# Swapping residues in a nanobody against a DUF3303 protein

The starting design is a nanobody that sits across a helix, a loop and a strand of its target, a DUF3303 domain-containing protein from the Asgard group.

Target: MIFMLTAWYPYPKTKEVVEKTVSASQLPDYIKKWQAFGTPDGNNGMKVYNLIMVEKDKTDEALIFISKLQSEFTVIDGYVWKIEPCMGVQDALKVLEID

Starting design: QVQLQESGGGLVQAGGSLRLSCAASERTYSIMLVGWFRQGPGKEREFAAAINWMGGNTYYADSVKGRFTISRDNDKNTVYLQMNSLKPDDTAVYYCAAADYYSRDEIPDPSNYDYWGQGTQVTVSS

The predicted pose of the binder on its target:
């Protein structure tokens, strides 16, 4: 399963977000990959994309873990987030009936 | 760009201890993983230990597990490698490395790391 987690926070909150990231809960073994990349988003503040790959059949556990982790960040004023399930190439080929 | 600076290497007798430090030149928001690799005489670079910046998960090669401890000081942007019960086989140049993504199954792979320090020599005498 692949998730895209997107977060926004005000530019002055960057240090608080980084500090909270390092104090976060340890990643469970079903988190296979996590890549973060950020960019300024104009009047919306900093925007961070997180591409997260998880083990098969751990989708529910991963969704709960990621959501709990993000809820810890909401103590930072102006922090907002969303999470999107994404199809990998193999899943997209199945949808298009290309095999 | 991120520059990594190792320190704390030197000569020590077998059974002794050393603490290596890896300082980052500046705060980086994309660093997910910091690790230590070592290269002994005539050998390829091999994984020793790593720490995930998010959550502080630690990883060790079997050859060092129980003797080496990786830790971090977030205030100083510094990662430490405490090396205890040192053996002559631990003699190597120790390199700090950093990656801007986490991959659980590829932590020991040096190609997973984007930034490298210059190395610090550790010599363990009999």
């Amino acid at each position: 399963m692949i998730f895209m987690l997107t977060a926004w926070y005000p530019y002055p909150k960057t240090k608080e977000v980084v500090e909270k990231t390092v104090s976060a809960s340890q990643l469970p073994d079903y988190i296979k990959k996590w890549q973060a990349f950020g960019t300024p988003d104009g009047n919306n503040g900093m925007k961070v994309y997180n591409l997260i790959m998880v083990e098969k059949d751990k989708t529910d556990e991963a969704l709960i873990f990621i959501s709990k982790l993000q809820s810890e960040f909401t103590v930072i004023d102006g922090y907002v987030w969303k999470i999107e399930p994404c199809m990998g190439v193999q899943d997209a080929l199945k949808v298009l009936e290309i095999d | 760009q991120v520059q990594l600076q190792e320190s704390g290497g030197g000569l020590v007798q077998a059974g002794g201890s050393l603490r290596l430090s890896c300082a980052a030149s500046e705060r980086t928001y994309s660093i997910m993983l910091v690790g230590w690799f070592r290269q002994g005489p005539g050998k390829e670079r091999e994984f020793a230990a790593a720490i995930n910046w998010m959550g502080g998960n630690t990883y060790y090669a079997d050859s060092v597990k129980g003797r080496f401890t990786i830790s971090r000081d977030n205030d100083k942007n510094t990662v430490y490698l405490q090396m205890n019960s040192l053996k002559p086989d631990d003699t190597a140049v120790y390199y700090c490395a950093a990656a801007d993504y986490y991959s659980r199954d590829e932590i020991p792979d040096p190609s997973n790391y984007d930034y490298w320090g210059q190395g610090t020599q550790v010599t363990v005498s009999s």

Numbering runs sequentially along each chain, without an antibody scheme. The binder's CDR3 loop follows the target strand from Lys32 to Gln35, forming backbone hydrogen bonds. CDR2 covers target Thr21, Val22, Gln26 and Leu27, while CDR1 reaches target Thr14, Val18 and Trp34.

All structures and binding effects here are a prediction model's presumably sensible estimates, not measurements. Every swap is made in the binder, and each variant is compared with the working design, the best so far.

## Gly55 to Gln, Asn57 to Ser

What happens when CDR2 gains one side chain and shortens another?

Result: Computed binding goes down sharply. Gly55 lies close to target Thr21, Val22 and the following loop, while Asn57 hydrogen-bonds to the backbone of target Leu27. The variant has no reliable pose, so crowding by glutamine and loss of that bond are only possible causes.

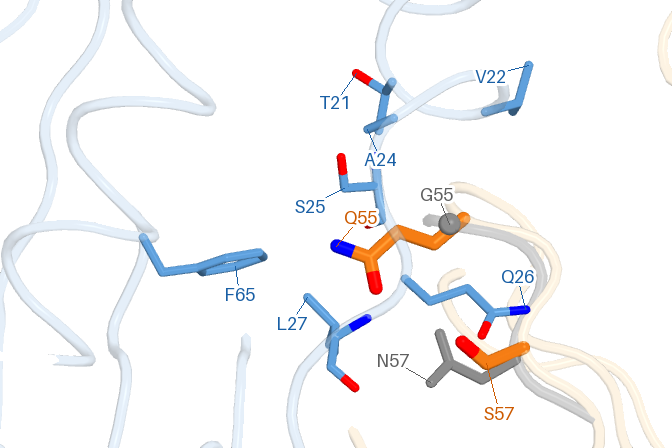
Gly55 to Gln and Asn57 to Ser, overlaid on the earlier pose near target Gln26 and Leu27, with old side chains gray, new ones orange and target residues blue. Dashes in these pictures mark polar contacts in a single prediction; the discussion ignores those that don't recur across predictions.

## Tyr101 to Val

How does a small, branched side chain fare in place of this CDR3 ring?

Result: The variant is superior by the score and becomes the working design. Both residues rest against target Gln35, so the ring appears unnecessary, although the contacts do not explain the gain.

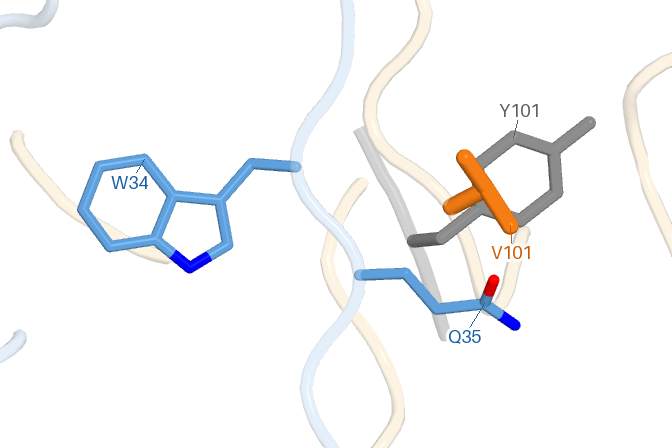
Tyr101 to Val beside target Trp34 and Gln35.

## Met54 to Phe, Asn57 to Tyr

What do added aromatic rings do in CDR2?

Result: The predicted effect is strongly negative. Met54 fits against target Thr21 and Trp34, and Asn57 bonds to the target backbone. The variant cannot be placed with confidence; rigid rings may be too bulky here.

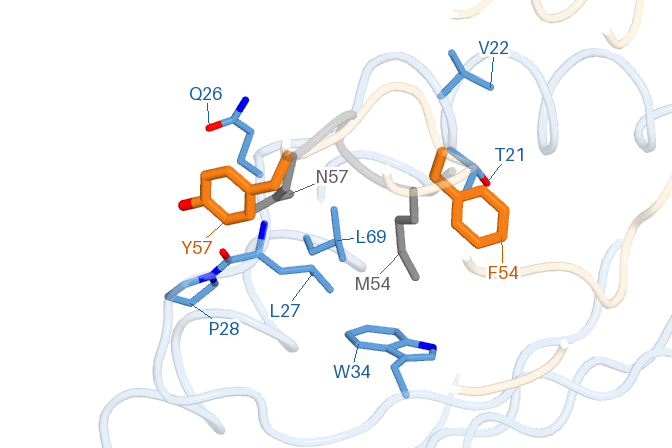
Met54 to Phe and Asn57 to Tyr, overlaid on the earlier pose near target Thr21, Gln26 and Trp34.

## Asp100 to Leu, Ser103 to Asp

Does it matter where CDR3 carries its negative charge?

Result: Computed binding goes up, and both swaps are carried forward. Asp103 keeps serine's contact with target Lys33 and adds a salt bridge to it. Position 100 only grazes the target before and after. The bridge is a plausible contributor, but either swap could be responsible.

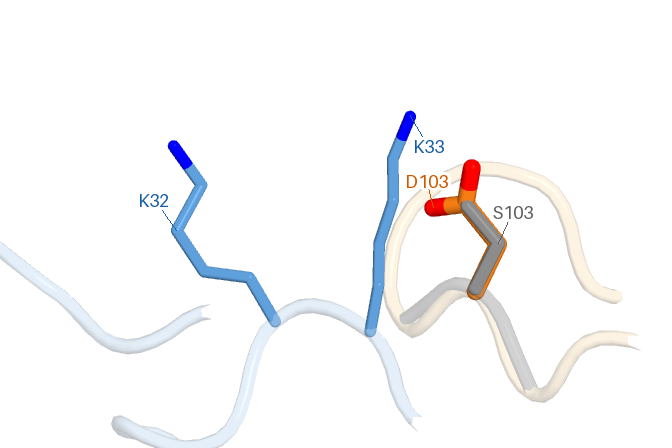
Ser103 to Asp beside target Lys32 and Lys33.

## Arg27 to Pro, Asp103 to Asn

What follows from removing a charge in both CDR1 and CDR3?

Result: Computed binding is about level, so the working design stays. Asn103 still touches target Lys33 without the salt bridge, Pro27 loses arginine's faint contact with target Lys15, and binder Tyr29 picks up target Val18. The bridge may be dispensable, or its loss may be offset.

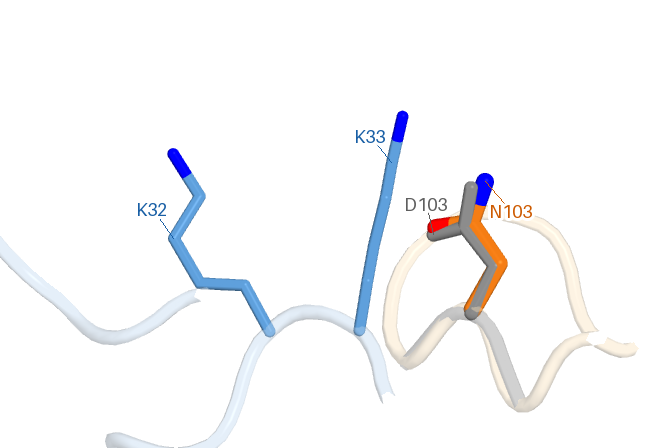
Asp103 to Asn beside target Lys32 and Lys33.

## Asp103 to Trp

How does a large aromatic fare at the same position?

Result: It is far inferior by the score. Tryptophan cannot form aspartate's salt bridge with target Lys33, and no dependable pose emerges. Since the variant with neutral asparagine holds level, bulk seems a likelier cause than lost charge.

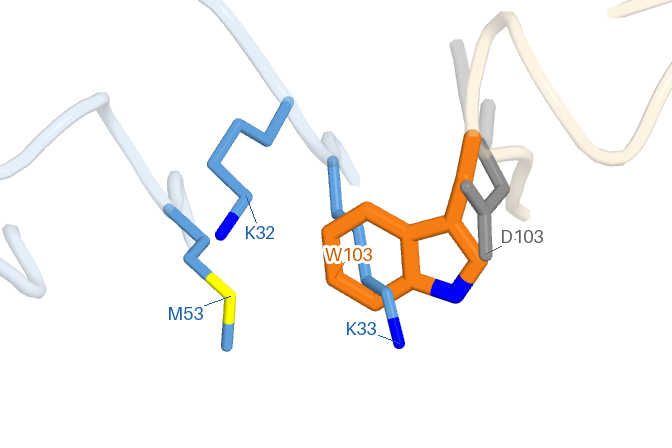
Asp103 to Trp, overlaid on the earlier pose near target Lys32, Lys33 and Met53.

## Tyr29 to Trp, Leu100 to Phe

What comes of enlarging these side chains?

Result: The predicted effect is roughly neutral, and neither swap is kept. Where Tyr29 now touches target Gly38, tryptophan also covers target Ala36, Phe37 and Val48. Phe100, like leucine, only skims target Trp34 and Gln35. Broader contact need not raise computed binding.

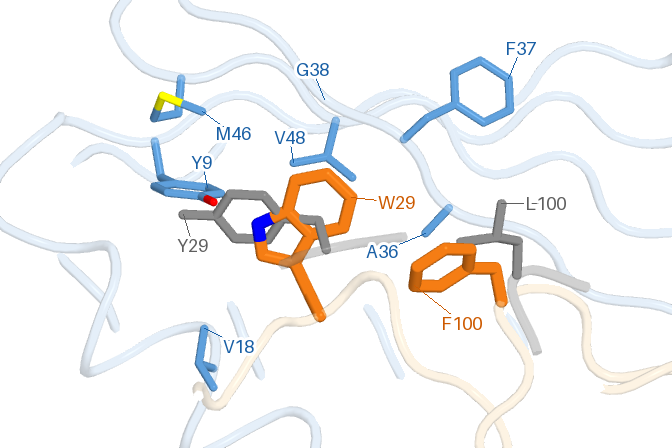
Tyr29 to Trp and Leu100 to Phe, with target Ala36, Phe37, Gly38 and Val48.

## Asn52 to Glu, Arg104 to Ile

What if CDR2 gains an acid while CDR3 loses a base?

Result: Computed binding goes down steeply, leaving the pose uncertain. Arg104 forms a salt bridge with target Glu55 and hydrogen-bonds to the backbone of target Asp29; isoleucine's side chain can do neither. That loss is a likely cause, though a new charge at position 52, near target Leu27, may contribute.

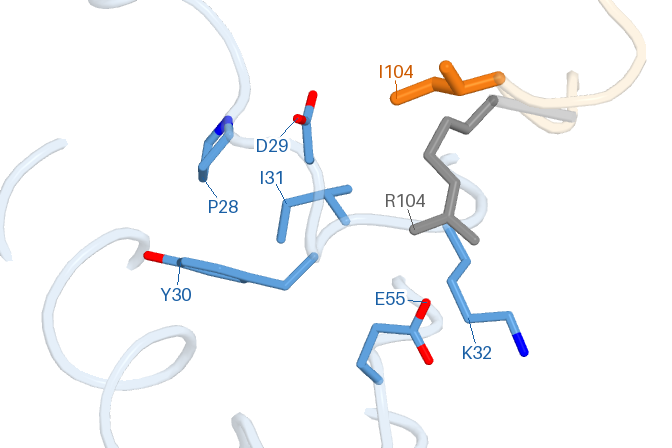
Arg104 to Ile, overlaid on the earlier pose near target Asp29, Lys32 and Glu55.

## Gly55 to Ser, Val101 to Lys

How does the interface respond to an added hydroxyl and a positive charge?

Result: By the score, the variant is far inferior. In the working design, Gly55 makes a backbone hydrogen bond with target Thr21, and Val101 meets target Gln35. Serine may obstruct that close approach, but without a trustworthy pose, lysine remains a suspect too.

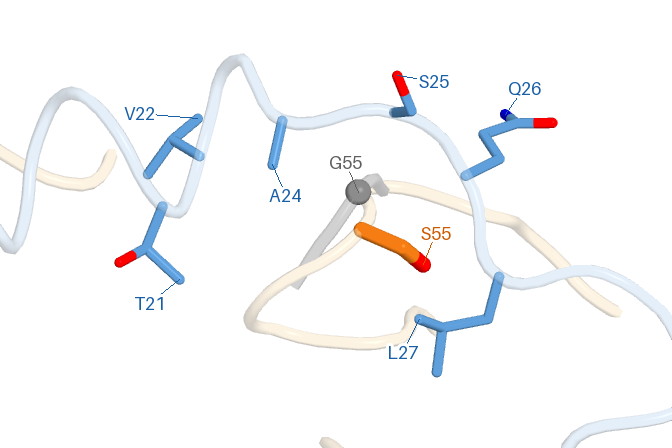
Gly55 to Ser, overlaid on the earlier pose near target Thr21, Ala24 and Ser25.

## Met32 to Phe, Leu100 to Arg

What do a ring and an arginine bring to the target strand?

Result: The predicted effect is negative. Phe32 extends methionine's contact with target Trp34 to Gln35 and Ala36, while Arg100 stays as peripheral as leucine. These contacts do not account for the decline.

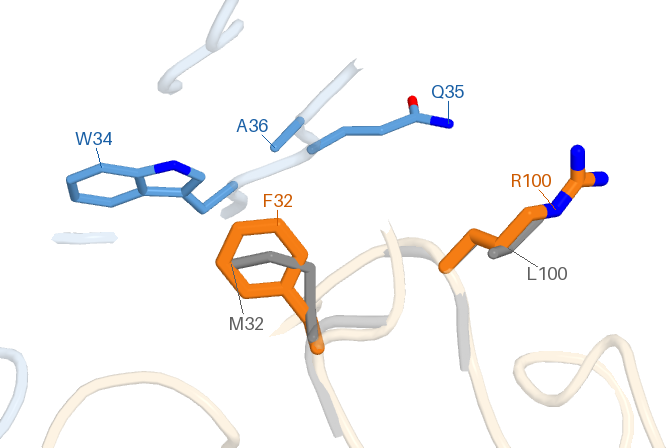
Met32 to Phe and Leu100 to Arg beside target Trp34, Gln35 and Ala36.

## Tyr102 to His

How does a smaller, more polar ring perform in CDR3?

Result: Computed binding goes down a long way, and the variant finds no convincing placement. Tyr102 lies against target Leu27, Lys33 and Trp34, pairing with the backbone of Trp34. Histidine probably covers this largely hydrophobic patch poorly.

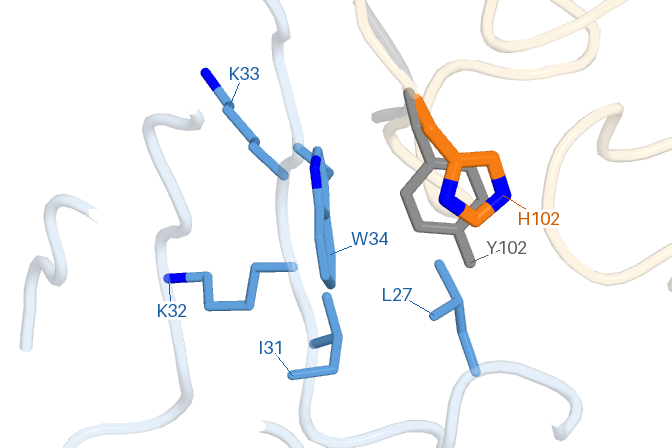
Tyr102 to His, overlaid on the earlier pose near target Leu27, Lys33 and Trp34.

## Leu100 to Ala, Arg104 to Lys

What happens when side chains shrink but charge is preserved?

Result: This variant is inferior by the score. Lys104 retains the salt bridge to target Glu55 and the hydrogen bonds, but loses arginine's packing against target Asp29. Arginine's broad, flat tip may fit better, although Ala100, still at the fringe, could also matter.

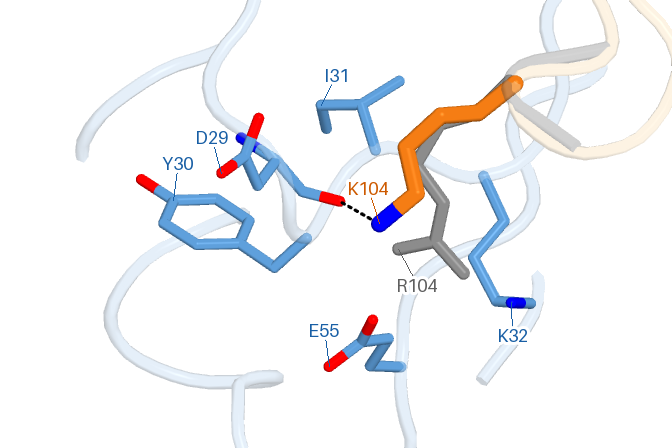
Arg104 to Lys beside target Asp29, Lys32 and Glu55.

## Asn52 to Ser, Met54 to Ile

How do a shorter polar residue and a branched hydrophobic one suit CDR2?

Result: The predicted effect is positive, and both swaps enter the working design. Ile54 keeps target Leu27 and Trp34 but gives up Thr21, while Ser52 loses asparagine's slight touch on target Leu27. Binder Trp53 now reaches target Val18 and Thr21, and binder Tyr29 reaches target Val48. Together, the swaps may let neighboring rings settle more closely.

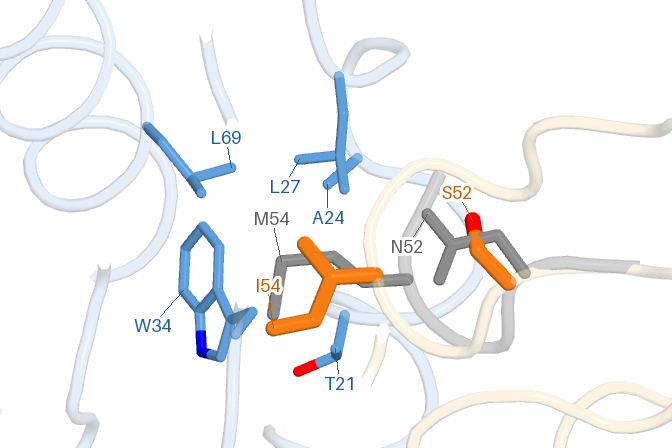
Asn52 to Ser and Met54 to Ile near target Thr21, Leu27 and Trp34.

## Tyr102 to Leu

What does a hydrophobic side chain without a ring do here?

Result: Computed binding goes down. Leucine preserves the backbone bond and packing with target Trp34 but loses target Leu27 and Lys33, suggesting that tyrosine's reach matters.

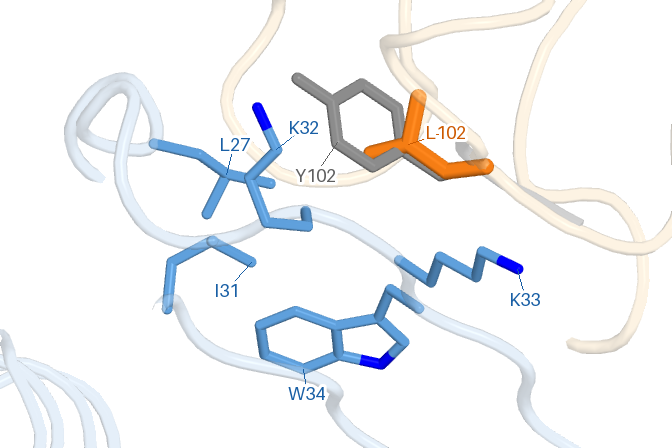
Tyr102 to Leu beside target Leu27, Lys33 and Trp34.

## Ile54 to Thr, Gly55 to Ser

What is the effect of neighboring hydroxyls in CDR2?

Result: The variant is markedly inferior by the score, with no reliable pose. Threonine would offer target Leu27 and Trp34 less hydrophobic surface than isoleucine, and serine may crowd the target loop that glycine skirts. Their effects cannot be separated.

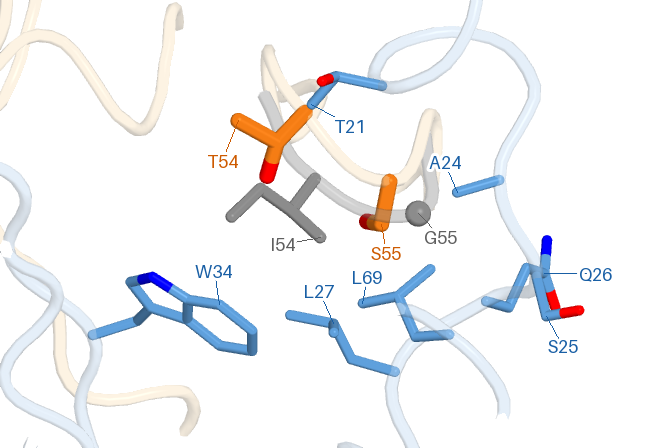
Ile54 to Thr and Gly55 to Ser, overlaid on the earlier pose near target Thr21, Leu27 and Trp34.

## Met32 to Phe

How does this CDR1 swap behave alone?

Result: Its predicted effect is negative. Phenylalanine again spreads from target Trp34 to Gln35 and Ala36, but binder Tyr29 loses target Tyr9 and Val48, and binder Trp53 loses target Val18. The ring may win local contact by shifting its neighbors.

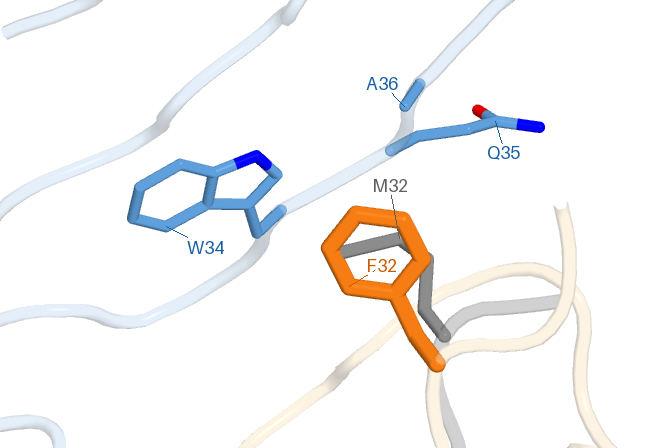
Met32 to Phe beside target Trp34, Gln35 and Ala36.

## Ala99 to Glu, Tyr102 to Phe

What if CDR3 gains an acid and sheds a hydroxyl?

Result: Computed binding goes down greatly. Phe102 keeps tyrosine's contacts, and position 99 has no consistent target contact either way. Binder Arg104 gains polar contacts around target Asp29, while binder Tyr29 loses target Tyr9 and Val48, and binder Trp53 loses target Val18. The binder may have tilted, but the contacts do not reveal which swap is responsible.

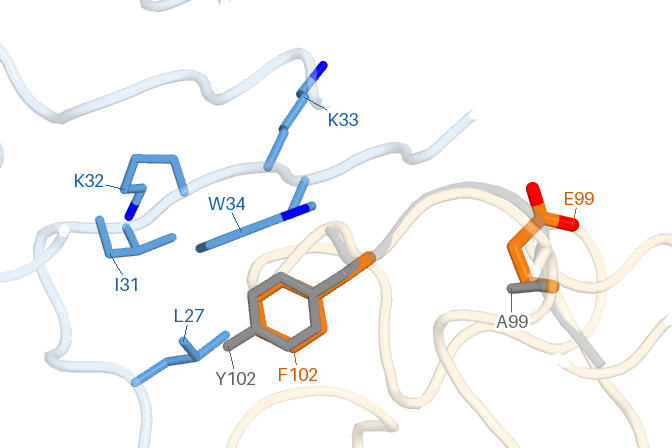
Ala99 to Glu and Tyr102 to Phe, with target Leu27, Lys33 and Trp34.

## The resulting design

The best design combines Asn52 to Ser, Met54 to Ile, Asp100 to Leu, Tyr101 to Val and Ser103 to Asp. It is far superior to the start by the score, and its interface is predicted with confidence.

Final design: QVQLQESGGGLVQAGGSLRLSCAASERTYSIMLVGWFRQGPGKEREFAAAISWIGGNTYYADSVKGRFTISRDNDKNTVYLQMNSLKPDDTAVYYCAAALVYDRDEIPDPSNYDYWGQGTQVTVSS

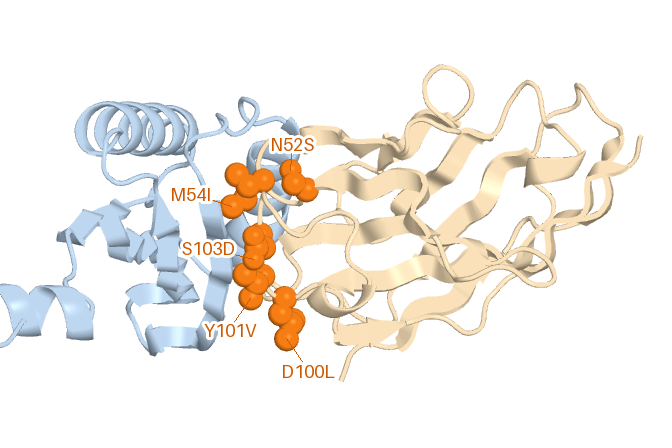
The final complex, with the target pale blue, the binder pale orange and side chains that differ from the start as orange spheres.

## What this target wants

The predictions favor hydrophobic cover over target Leu27 and Trp34, supplied by binder Tyr102 and Ile54, with flexible Met32 alongside. They favor a CDR3 that pairs with the target strand's backbone, with compact Val101 and with Arg104 reaching target Asp29 and Glu55. Binder Asp103 complements target Lys33, though its charge may be optional. Around this core, binder Trp53 covers the helix, Asn57 bonds to the target loop, and Tyr29 meets target Tyr9 and Val48.

Single swaps argue against phenylalanine at binder position 32, histidine or leucine at 102, and tryptophan at 103. Paired swaps suggest, less firmly, keeping Gly55 and Arg104 and avoiding aromatic or polar residues at 54. Extra bulk, even where it adds contact, brings no predicted gain in these variants.